The target is a glyoxalase from Flavobacteriaceae, possibly a single domain of it.

Target sequence: MIENKISIRPNINNIGSLENKKPEEKFQNQTLRPIIKLQHDLLVAHFDYYLAKKKIPFLEFNDSKKNDTITNILKNDILFKTESRSFIIGHFTVDEYQIYLPMYNNINKRIMSMIKEKFLTVKRI

Starting nanobody, numbered sequentially rather than by an antibody scheme: QVQLVESGGALVQPGGSLRLSCAASGFTVRSYAMRWYRQAPGKEREWVAGMFALSGQTSYEDSVKGRFTISRDDARNTVYLQMNSLKPEDTAVYYCNVRKGDDYWGQGTQVTVSS

Folding the sequences together gives this model.
């Protein structure tokens, strides 16, 4: 049997009805949320690597400065932002990629918002 | 197979010190964030300390800050918890943890702080 790329994705609790949702919302709930959860550990490792490389003593900062640091990194470091987004997009099937392309700008914004939320959870390891 | 084996728990007097060890196999401790938790009788398991893999940065629960130190020995693939100025409220089973897709736990080691 050939393993399905989708079969490794975790189940997502509390997904409501998708019947009347816009395509972007359907894609977010059906595709993005499972992949973001799957990639949580890798995103955390990537952030850890960034902190080490830039010598940022992140865990010494207070909560406000931690928030500002994450926000500034994702705003100003285009390479890190693009790498982080690619950890998610790389898990799309070809069919999912075709669904994504017409919604490119909107879905990219949703991916980055979800990644930012993940990094906000790393304030304490 | 991820395995974690804690050791070093003992009976110790208040004000004393202990060093706990967590021998890891099935993964490299340098590659993953490592954590210590503890569970006192009748209570929920609570986070104690954590260490980032690459940056080596550490964080501690408020009640142990300044008394406990997490460290690791990459060559021995082992994580440590140095516990100083022990108090009776530190009495618990101590667990080492790694998240590698799922959370993995050791069997725990008992620390008892009593006069």
């Amino acid at each position: 049997m050939i393993e399905n790329k989708i079969s490794i994705r975790p189940n997502i609790n509390n997904i409501g009805s998708l019947e009347n949702k816009k395509p972007e919302e359907k894609f977010q709930n059906q595709t993005l949320r499972p992949i973001i959860k799957l990639q949580h550990d890798l995103l955390v490792a990537h952030f850890d690597y960034y902190l080490a490389k830039k010598k940022i003593p992140f865990l010494e900062f207070n909560d406000s400065k931690k928030n500002d640091t994450i926000t500034n990194i994702l705003k100003n470091d285009i390479l890190f932002k693009t790498e982080s987004r690619s950890f998610i997009i790389g898990h799309f099937t070809v069919d999912e990629y075709q669904i994504y392309l017409p919604m490119y700008n909107n879905i990219n914004k949703r991916i980055m918002s979800m990644i930012k939320e993940k990094f906000l959870t790393v304030k304490r390891i | 197979q991820v395995q974690l084996v804690e050791s070093g728990g003992a009976l110790v007097q208040p004000g004393g010190s202990l060093r706990l060890s967590c021998a890891a196999s099935g993964f490299t401790v340098r590659s993953y964030a490592m954590r210590w938790y503890r569970q006192a009788p009748g209570k929920e398991r609570e986070w104690v300390a954590g260490m980032f893999a690459l940056s080596g940065q550490t964080s501690y629960e408020d009640s142990v800050k300044g008394r406990f130190t997490i460290s690791r020995d990459d060559a021995r693939n082992t994580v440590y918890l140095q516990m100083n100025s022990l108090k009776p409220e530190d009495t618990a089973v101590y667990y080492c943890n790694v998240r590698k897709g799922d959370d993995y736990w050791g069997q725990g080691t008992q620390v008892t702080v009593s006069s």

Every structure and outcome here is a computed view of the interface, not a laboratory measurement.

At first pass, Phe52→Tyr, Ser55→Arg and Ser59→Met together seem to hurt predicted binding badly. All three lie in CDR2 of the template, the best design so far, which for now is the starting nanobody. There, Phe52 rests against the target's Asp48, Leu51, Leu59, Val122 and Ile125, Ser55 hydrogen-bonds to target Asp48, and Ser59 to the backbone of target Ile125. The variant cannot be placed reliably on the target. Crowding by larger side chains is plausible, but no single substitution can be blamed, and none is kept.

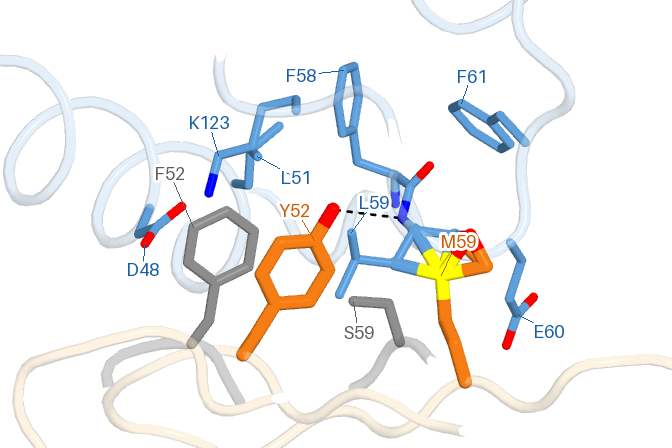
Phe52→Tyr and Ser59→Met near target Asp48, Leu51 and Leu59, with old side chains gray, new ones orange and target residues blue. The close-ups each come from a single predicted structure, whose polar contacts are dashed; the description keeps to bonds found in a majority of the models.

What the Ala33→Pro and Gly101→Lys variant does to predicted binding is improve it. In CDR1, proline touches target Ile125 as alanine did, and in CDR3, lysine retains glycine's backbone hydrogen bond to target Asp41. The binder's framework residue Trp47 stops packing against target Ile125. These contacts do not explain the gain, although proline may stiffen its loop in a useful shape. Both substitutions enter the template.

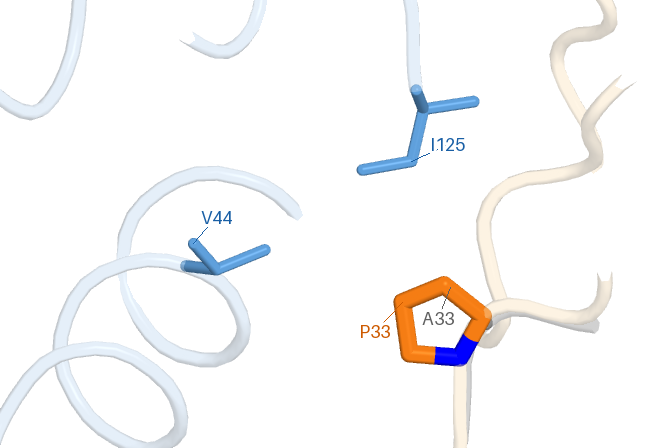
Ala33→Pro beside target Val44 and Ile125.

The outcome of Gly50→Tyr, Gln57→Ile and Ser59→Asp, all in CDR2, is a large predicted loss of binding. In the template, Gly50 only grazes target Ile125, while Gln57 hydrogen-bonds to the backbone of target Ile56, Phe58 and Leu59. An isoleucine side chain cannot make such bonds, tyrosine needs far more room than glycine, and aspartate puts a charge where Ser59 meets the target backbone. Any of these could matter, and with no dependable pose, the variant is set aside.

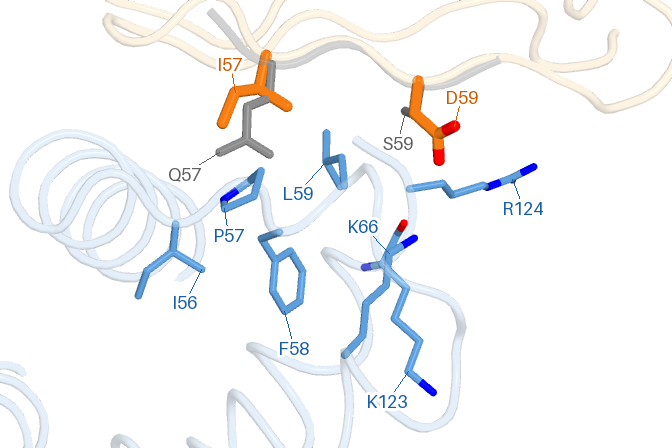
Gln57→Ile and Ser59→Asp laid onto the template's pose, near target Ile56, Pro57, Phe58, Leu59 and Arg124.

A binder with Arg35→Lys, Ala53→Arg and Ser59→Gly is a much weaker predicted hit than the template. Lys35 in CDR1 still contacts target Ile125, and Arg53 in CDR2 keeps the backbone bond to target Asp48. Gly59, however, gives up serine's contacts with target Arg124 and Ile125 and merely brushes target Leu59. Binder Trp47 gains a bond to the backbone of target Arg124, but target Asp41 loses its salt bridge to binder Arg99 and its hydrogen bond to binder Lys101. The disturbance thus seems to reach CDR3, where nothing was substituted. The template stands.

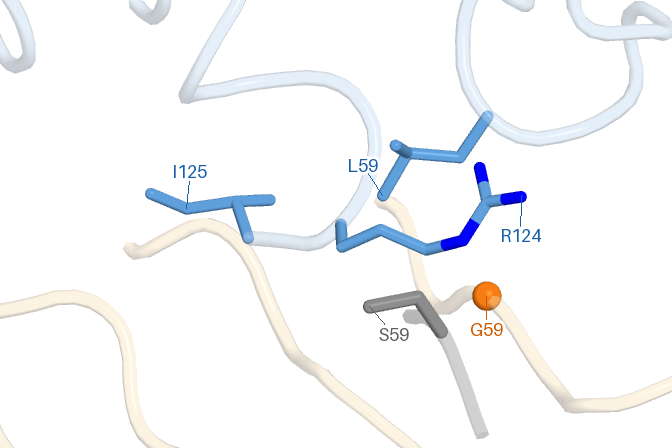
Ser59→Gly with target Leu59, Arg124 and Ile125.

A quick look at Phe52→Pro, Ser59→Ile and Lys100→Asp suggests severe harm to predicted binding. No credible bound arrangement emerges, so only the old contacts offer clues. Proline probably cannot span the hydrophobic patch under binder Phe52, and isoleucine lacks the hydroxyl of binder Ser59. In CDR3, Lys100 lies at the edge of contact with target Asp41, which might repel an aspartate. None is carried forward.

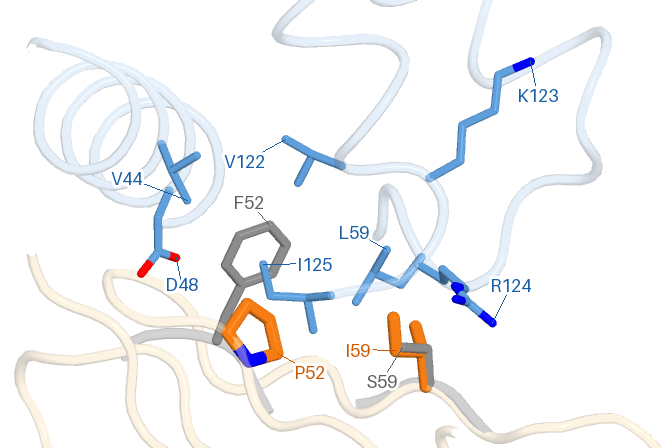
Phe52→Pro and Ser59→Ile overlaid on the template's pose, among target Asp48, Leu59, Val122, Arg124 and Ile125.

What Ser55→Lys alone does to predicted binding is reduce it sharply. The template's Ser55 hydrogen-bonds to target Asp48 through both backbone and side chain while sitting against target Ala52. Lysine might look like a good partner for an aspartate, yet the variant finds no reliable pose. The likely lesson is that this site needs a short hydrogen-bond donor in just the right place, and opposite charge is no replacement. Serine stays.

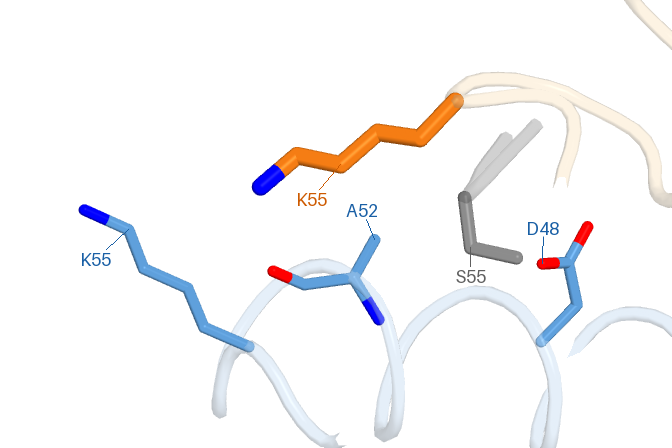
Ser55→Lys laid onto the template's pose, with target Asp48, Ala52 and Lys55.

The result of Leu54→Ala, Ser55→Gly and Ser59→Phe is a steep drop in expected binding. In the template's CDR2, Leu54 leans on target Asp48 and Tyr49 and offers a backbone bond to that aspartate. The variant trims this side chain, removes the neighbouring hydroxyl and puts a bulky ring where Ser59 meets target Arg124 and Ile125. Its placement is too uncertain to separate these effects, and the template is unchanged.

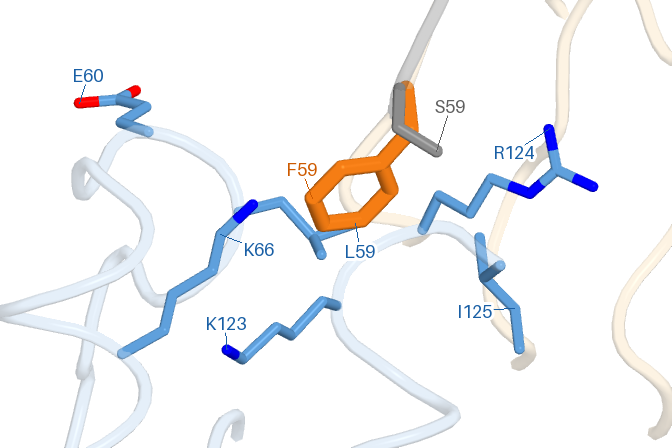
Ser59→Phe superimposed on the template's pose, near target Leu59, Lys123, Arg124 and Ile125.

With Arg35→Asp, Leu54→Pro and Ser55→Thr, the binder is predicted to be far weaker than the template. It has no trustworthy pose and is dropped. Proline lacks a backbone NH, so it could not donate the hydrogen bond that binder Leu54 gives target Asp48. Threonine adds a methyl group at the same site, and aspartate reverses the charge beside target Ile125, so either may contribute too.

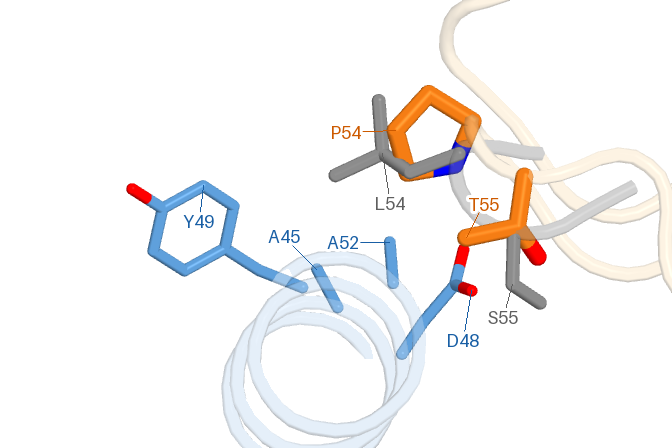
Leu54→Pro and Ser55→Thr laid onto the template's pose, facing target Ala45, Asp48, Tyr49 and Ala52.

On a quick reading, Phe52→Val seems to hurt modelled binding greatly. The variant has no convincing position on the target, and here one substitution is responsible. Valine is hydrophobic, but it is short and branches right beside the backbone. It probably cannot reach across target Leu59, Val122 and Ile125 as phenylalanine does, and it is not adopted.

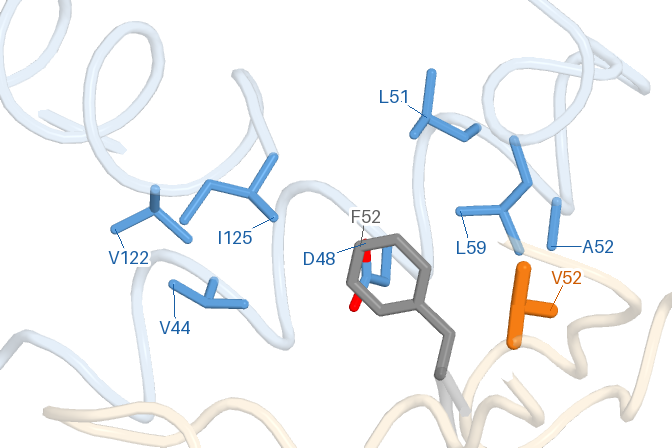
Phe52→Val amid target Asp48, Leu51, Leu59, Val122 and Ile125.

What Pro33→Glu does, relative to the template, is greatly reduce predicted binding. Proline lies against target Ile125, whereas the glutamate variant yields no dependable contacts. A carboxylate is costly to strip of water, and this nonpolar neighbour would presumably offer little in return. Proline remains.

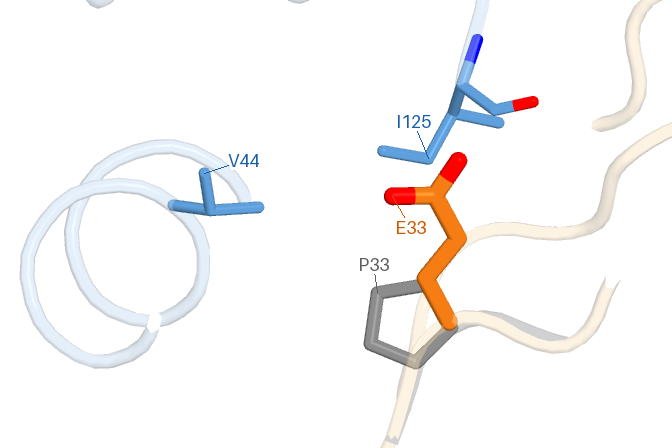
Pro33→Glu overlaid on the template's pose, beside target Val44 and Ile125.

The outcome of Leu54→Ala is no real change in predicted binding. Alanine keeps the backbone bond and packing with target Asp48 but no longer reaches target Tyr49. Elsewhere, binder Arg35 gains a bond to the backbone of target Ile125 as binder Trp47 loses one, and CDR3 sheds contacts with target His40 and Asp41. The backbone at binder position 54 apparently matters more than side-chain size. This also points to Ser55→Gly, Ser59→Phe or the combination as the trouble in the earlier variant containing Leu54→Ala. The template keeps leucine.

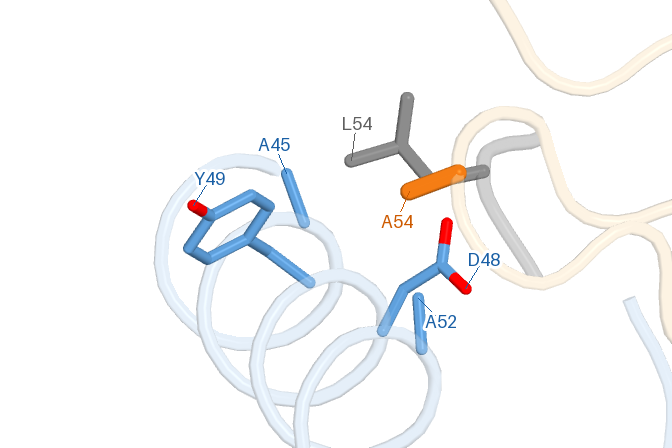
Leu54→Ala with target Ala45, Asp48, Tyr49 and Ala52.

The binder with Arg99→Leu is a stronger predicted hit than the template. This CDR3 position still touches target His40 but forfeits its salt bridge to target Asp41. New packing appears between binder Tyr32 and target Asp41, binder Pro33 and target Val44, and binder Trp47 and target Ile125, while binder Ser59 lets go of target Arg124 and Ile125. Removing the long arginine may let the surfaces settle together, which can be worth more than a salt bridge. Leu99 joins the template.

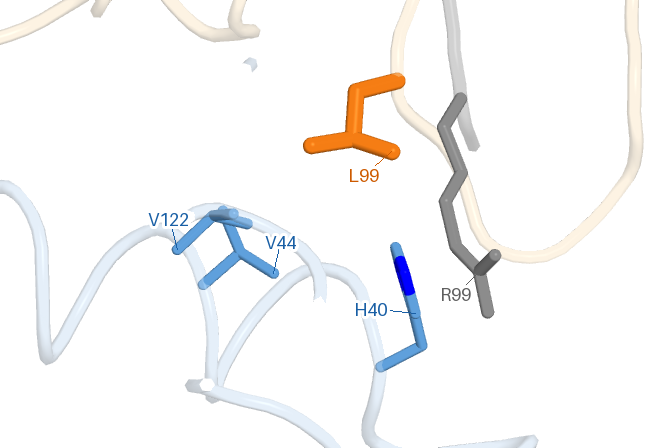
Arg99→Leu near target His40, Val44 and Val122, with the old binder laid onto the new pose.

At a glance, Lys101→Arg seems neutral for predicted binding. The template's lysine now lies along target Lys37, Leu38 and His40, with backbone bonds to target His40 and Asp41. Arginine loses the Leu38 contact and the His40 bond but keeps the rest, and binder Ser55 picks up target Leu51. The two long, positive side chains appear to do much the same job, and lysine is retained.

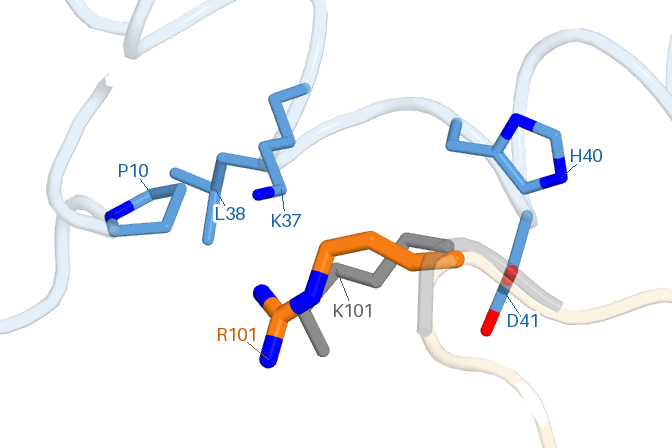
Lys101→Arg alongside target Lys37, Leu38, His40 and Asp41.

What Arg35→Val, Phe52→Leu and Leu99→Asp jointly do to predicted binding is improve it. Binder Val35 largely withdraws from target Ile125. Binder Leu52 loses target Leu51 but still covers target Asp48, Leu59, Val122 and Ile125, so an aromatic ring is not essential in this setting. Binder Asp99 hydrogen-bonds to target His40, which leucine only rested against, and also reaches target Ile125. The binder's Trp47 trades packing against target Arg124 for a bond to its backbone, and binder Ser59 regains its bond to target Ile125. A polar partner for the histidine is an attractive explanation, but the credit cannot be divided. All three substitutions pass into the template.

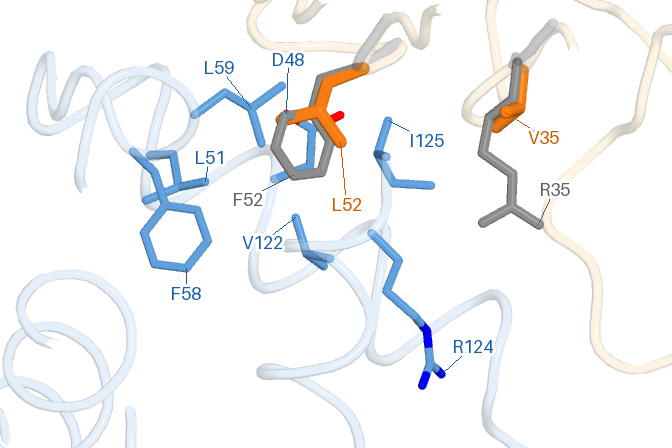
Phe52→Leu and Arg35→Val with target Asp48, Leu51, Leu59, Val122 and Ile125.

The outcome of Lys101→Arg on this new template is essentially unchanged predicted binding. Arginine preserves the backbone bond to target Asp41 and the contacts with target Lys37 and Leu38, exchanging target His40 for target Pro10. This looks like an even trade, and lysine again stays.

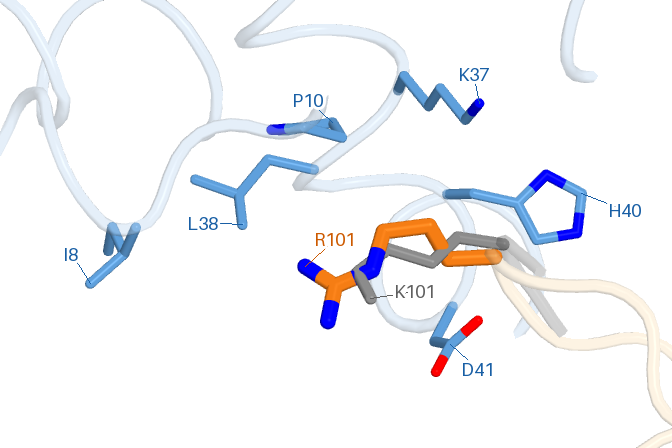
Lys101→Arg near target Pro10, Lys37, Leu38, His40 and Asp41.

A binder carrying Tyr32→Ser is predicted to be comparable to the template. The CDR1 tyrosine lies against target Asp41, whereas serine makes no lasting contact. A salt bridge appears between binder Asp102 and target Lys37. Either it compensates or the ring contributes little in the first place. Tyr32 is kept.

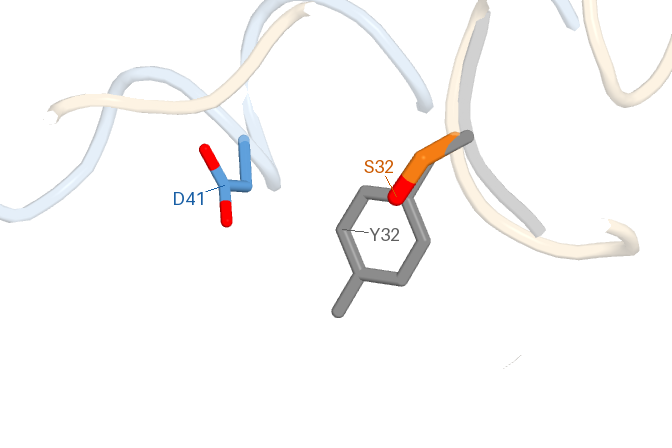
Tyr32→Ser beside target Asp41.

A first look at Leu52→Gly with Leu54→Glu indicates heavy damage to predicted binding. Glycine removes the side chain covering target Leu59, Val122 and Ile125. Glutamate replaces a leucine that touches target Ala45, Asp48 and Tyr49, bringing like charges close together. Lost packing and repulsion are both reasonable guesses, but the variant has no reliable pose to check them against, and it is discarded.

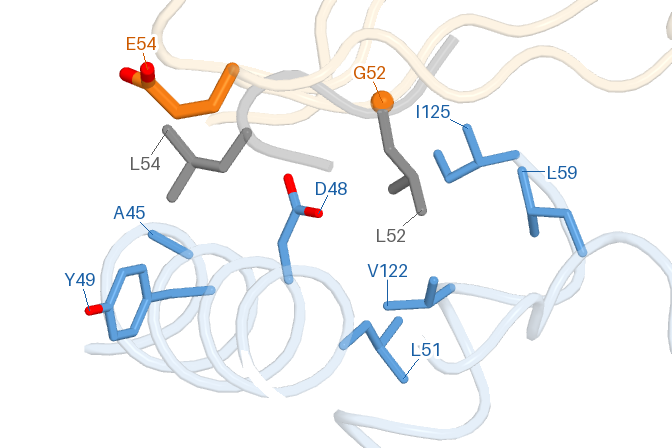
Leu52→Gly and Leu54→Glu laid onto the template's pose, among target Asp48, Tyr49, Leu59, Val122 and Ile125.

What Pro33→Ser, Leu54→Met and Ser55→Trp do to expected binding is reduce it drastically. Serine puts a polar group where proline meets target Val44 and Ile125, methionine is a fairly mild replacement for leucine, and tryptophan is hard to fit where a serine nestles against target Asp48 and Ala52. The earlier Ser55→Lys result makes tryptophan a natural suspect, although this variant cannot be positioned with confidence and does not isolate it. The template stands.

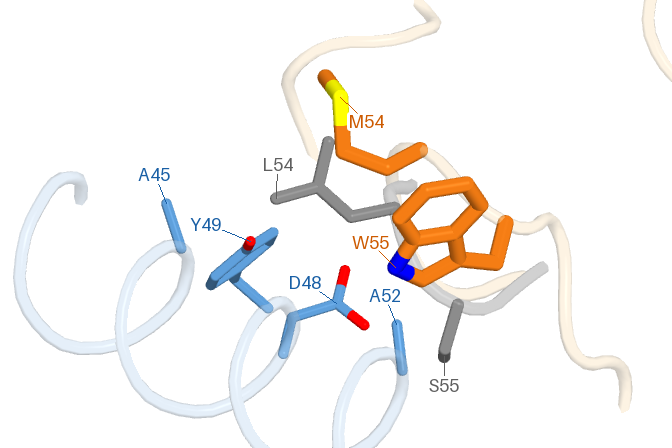
Leu54→Met and Ser55→Trp overlaid on the template's pose, facing target Ala45, Asp48, Tyr49 and Ala52.

The best design overall carries Ala33→Pro, Arg35→Val, Phe52→Leu, Arg99→Asp (by way of leucine) and Gly101→Lys. It is predicted to bind far better than the starting nanobody, and its interface is modelled with confidence.

Final sequence: QVQLVESGGALVQPGGSLRLSCAASGFTVRSYPMVWYRQAPGKEREWVAGMLALSGQTSYEDSVKGRFTISRDDARNTVYLQMNSLKPEDTAVYYCNVDKKDDYWGQGTQVTVSS

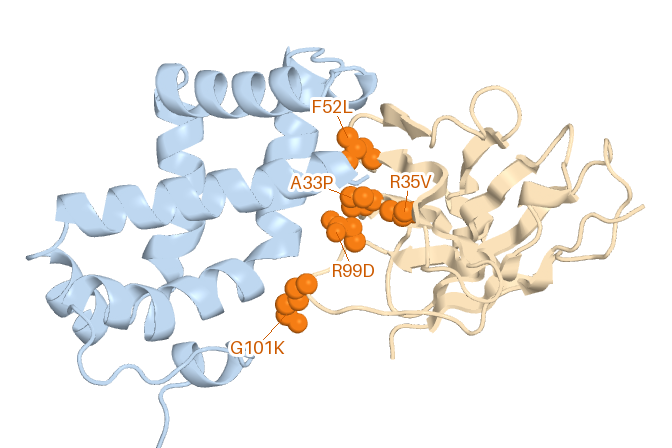
The whole final complex, with the target pale blue, the binder pale orange and side chains that differ from the start as orange spheres.

For this target, the predictions favor a CDR2 that cradles target Asp48 with the backbone of binder residues 53 to 55 and the small hydroxyl side chain of Ser55. Binder position 54 accepts leucine or alanine. Position 52 calls for a hydrophobic side chain with enough reach for target Leu59, Val122 and Ile125, such as leucine or phenylalanine, and position 33 suits a compact nonpolar residue such as proline. The binder's Trp47, Gln57 and Ser59 hydrogen-bond to the target's backbone and seem worth preserving, although none is tested alone.

In CDR3, the predictions prefer leucine to arginine at position 99, facing target His40, and favor aspartate there when accompanied by binder Val35 and Leu52. Lysine or arginine serves at position 101, whose backbone bonds to target Asp41, and binder Lys100 forms a salt bridge with that same aspartate in the final model. The ring of binder Tyr32 appears optional.

The clearest things to avoid in the binder are lysine at 55, valine at 52 and glutamate at 33, each of which alone causes a large predicted loss. Other replacements of Ser55, any of those tried at Ser59, and proline or glutamate at 54 also look risky, but that evidence comes only from combined substitutions.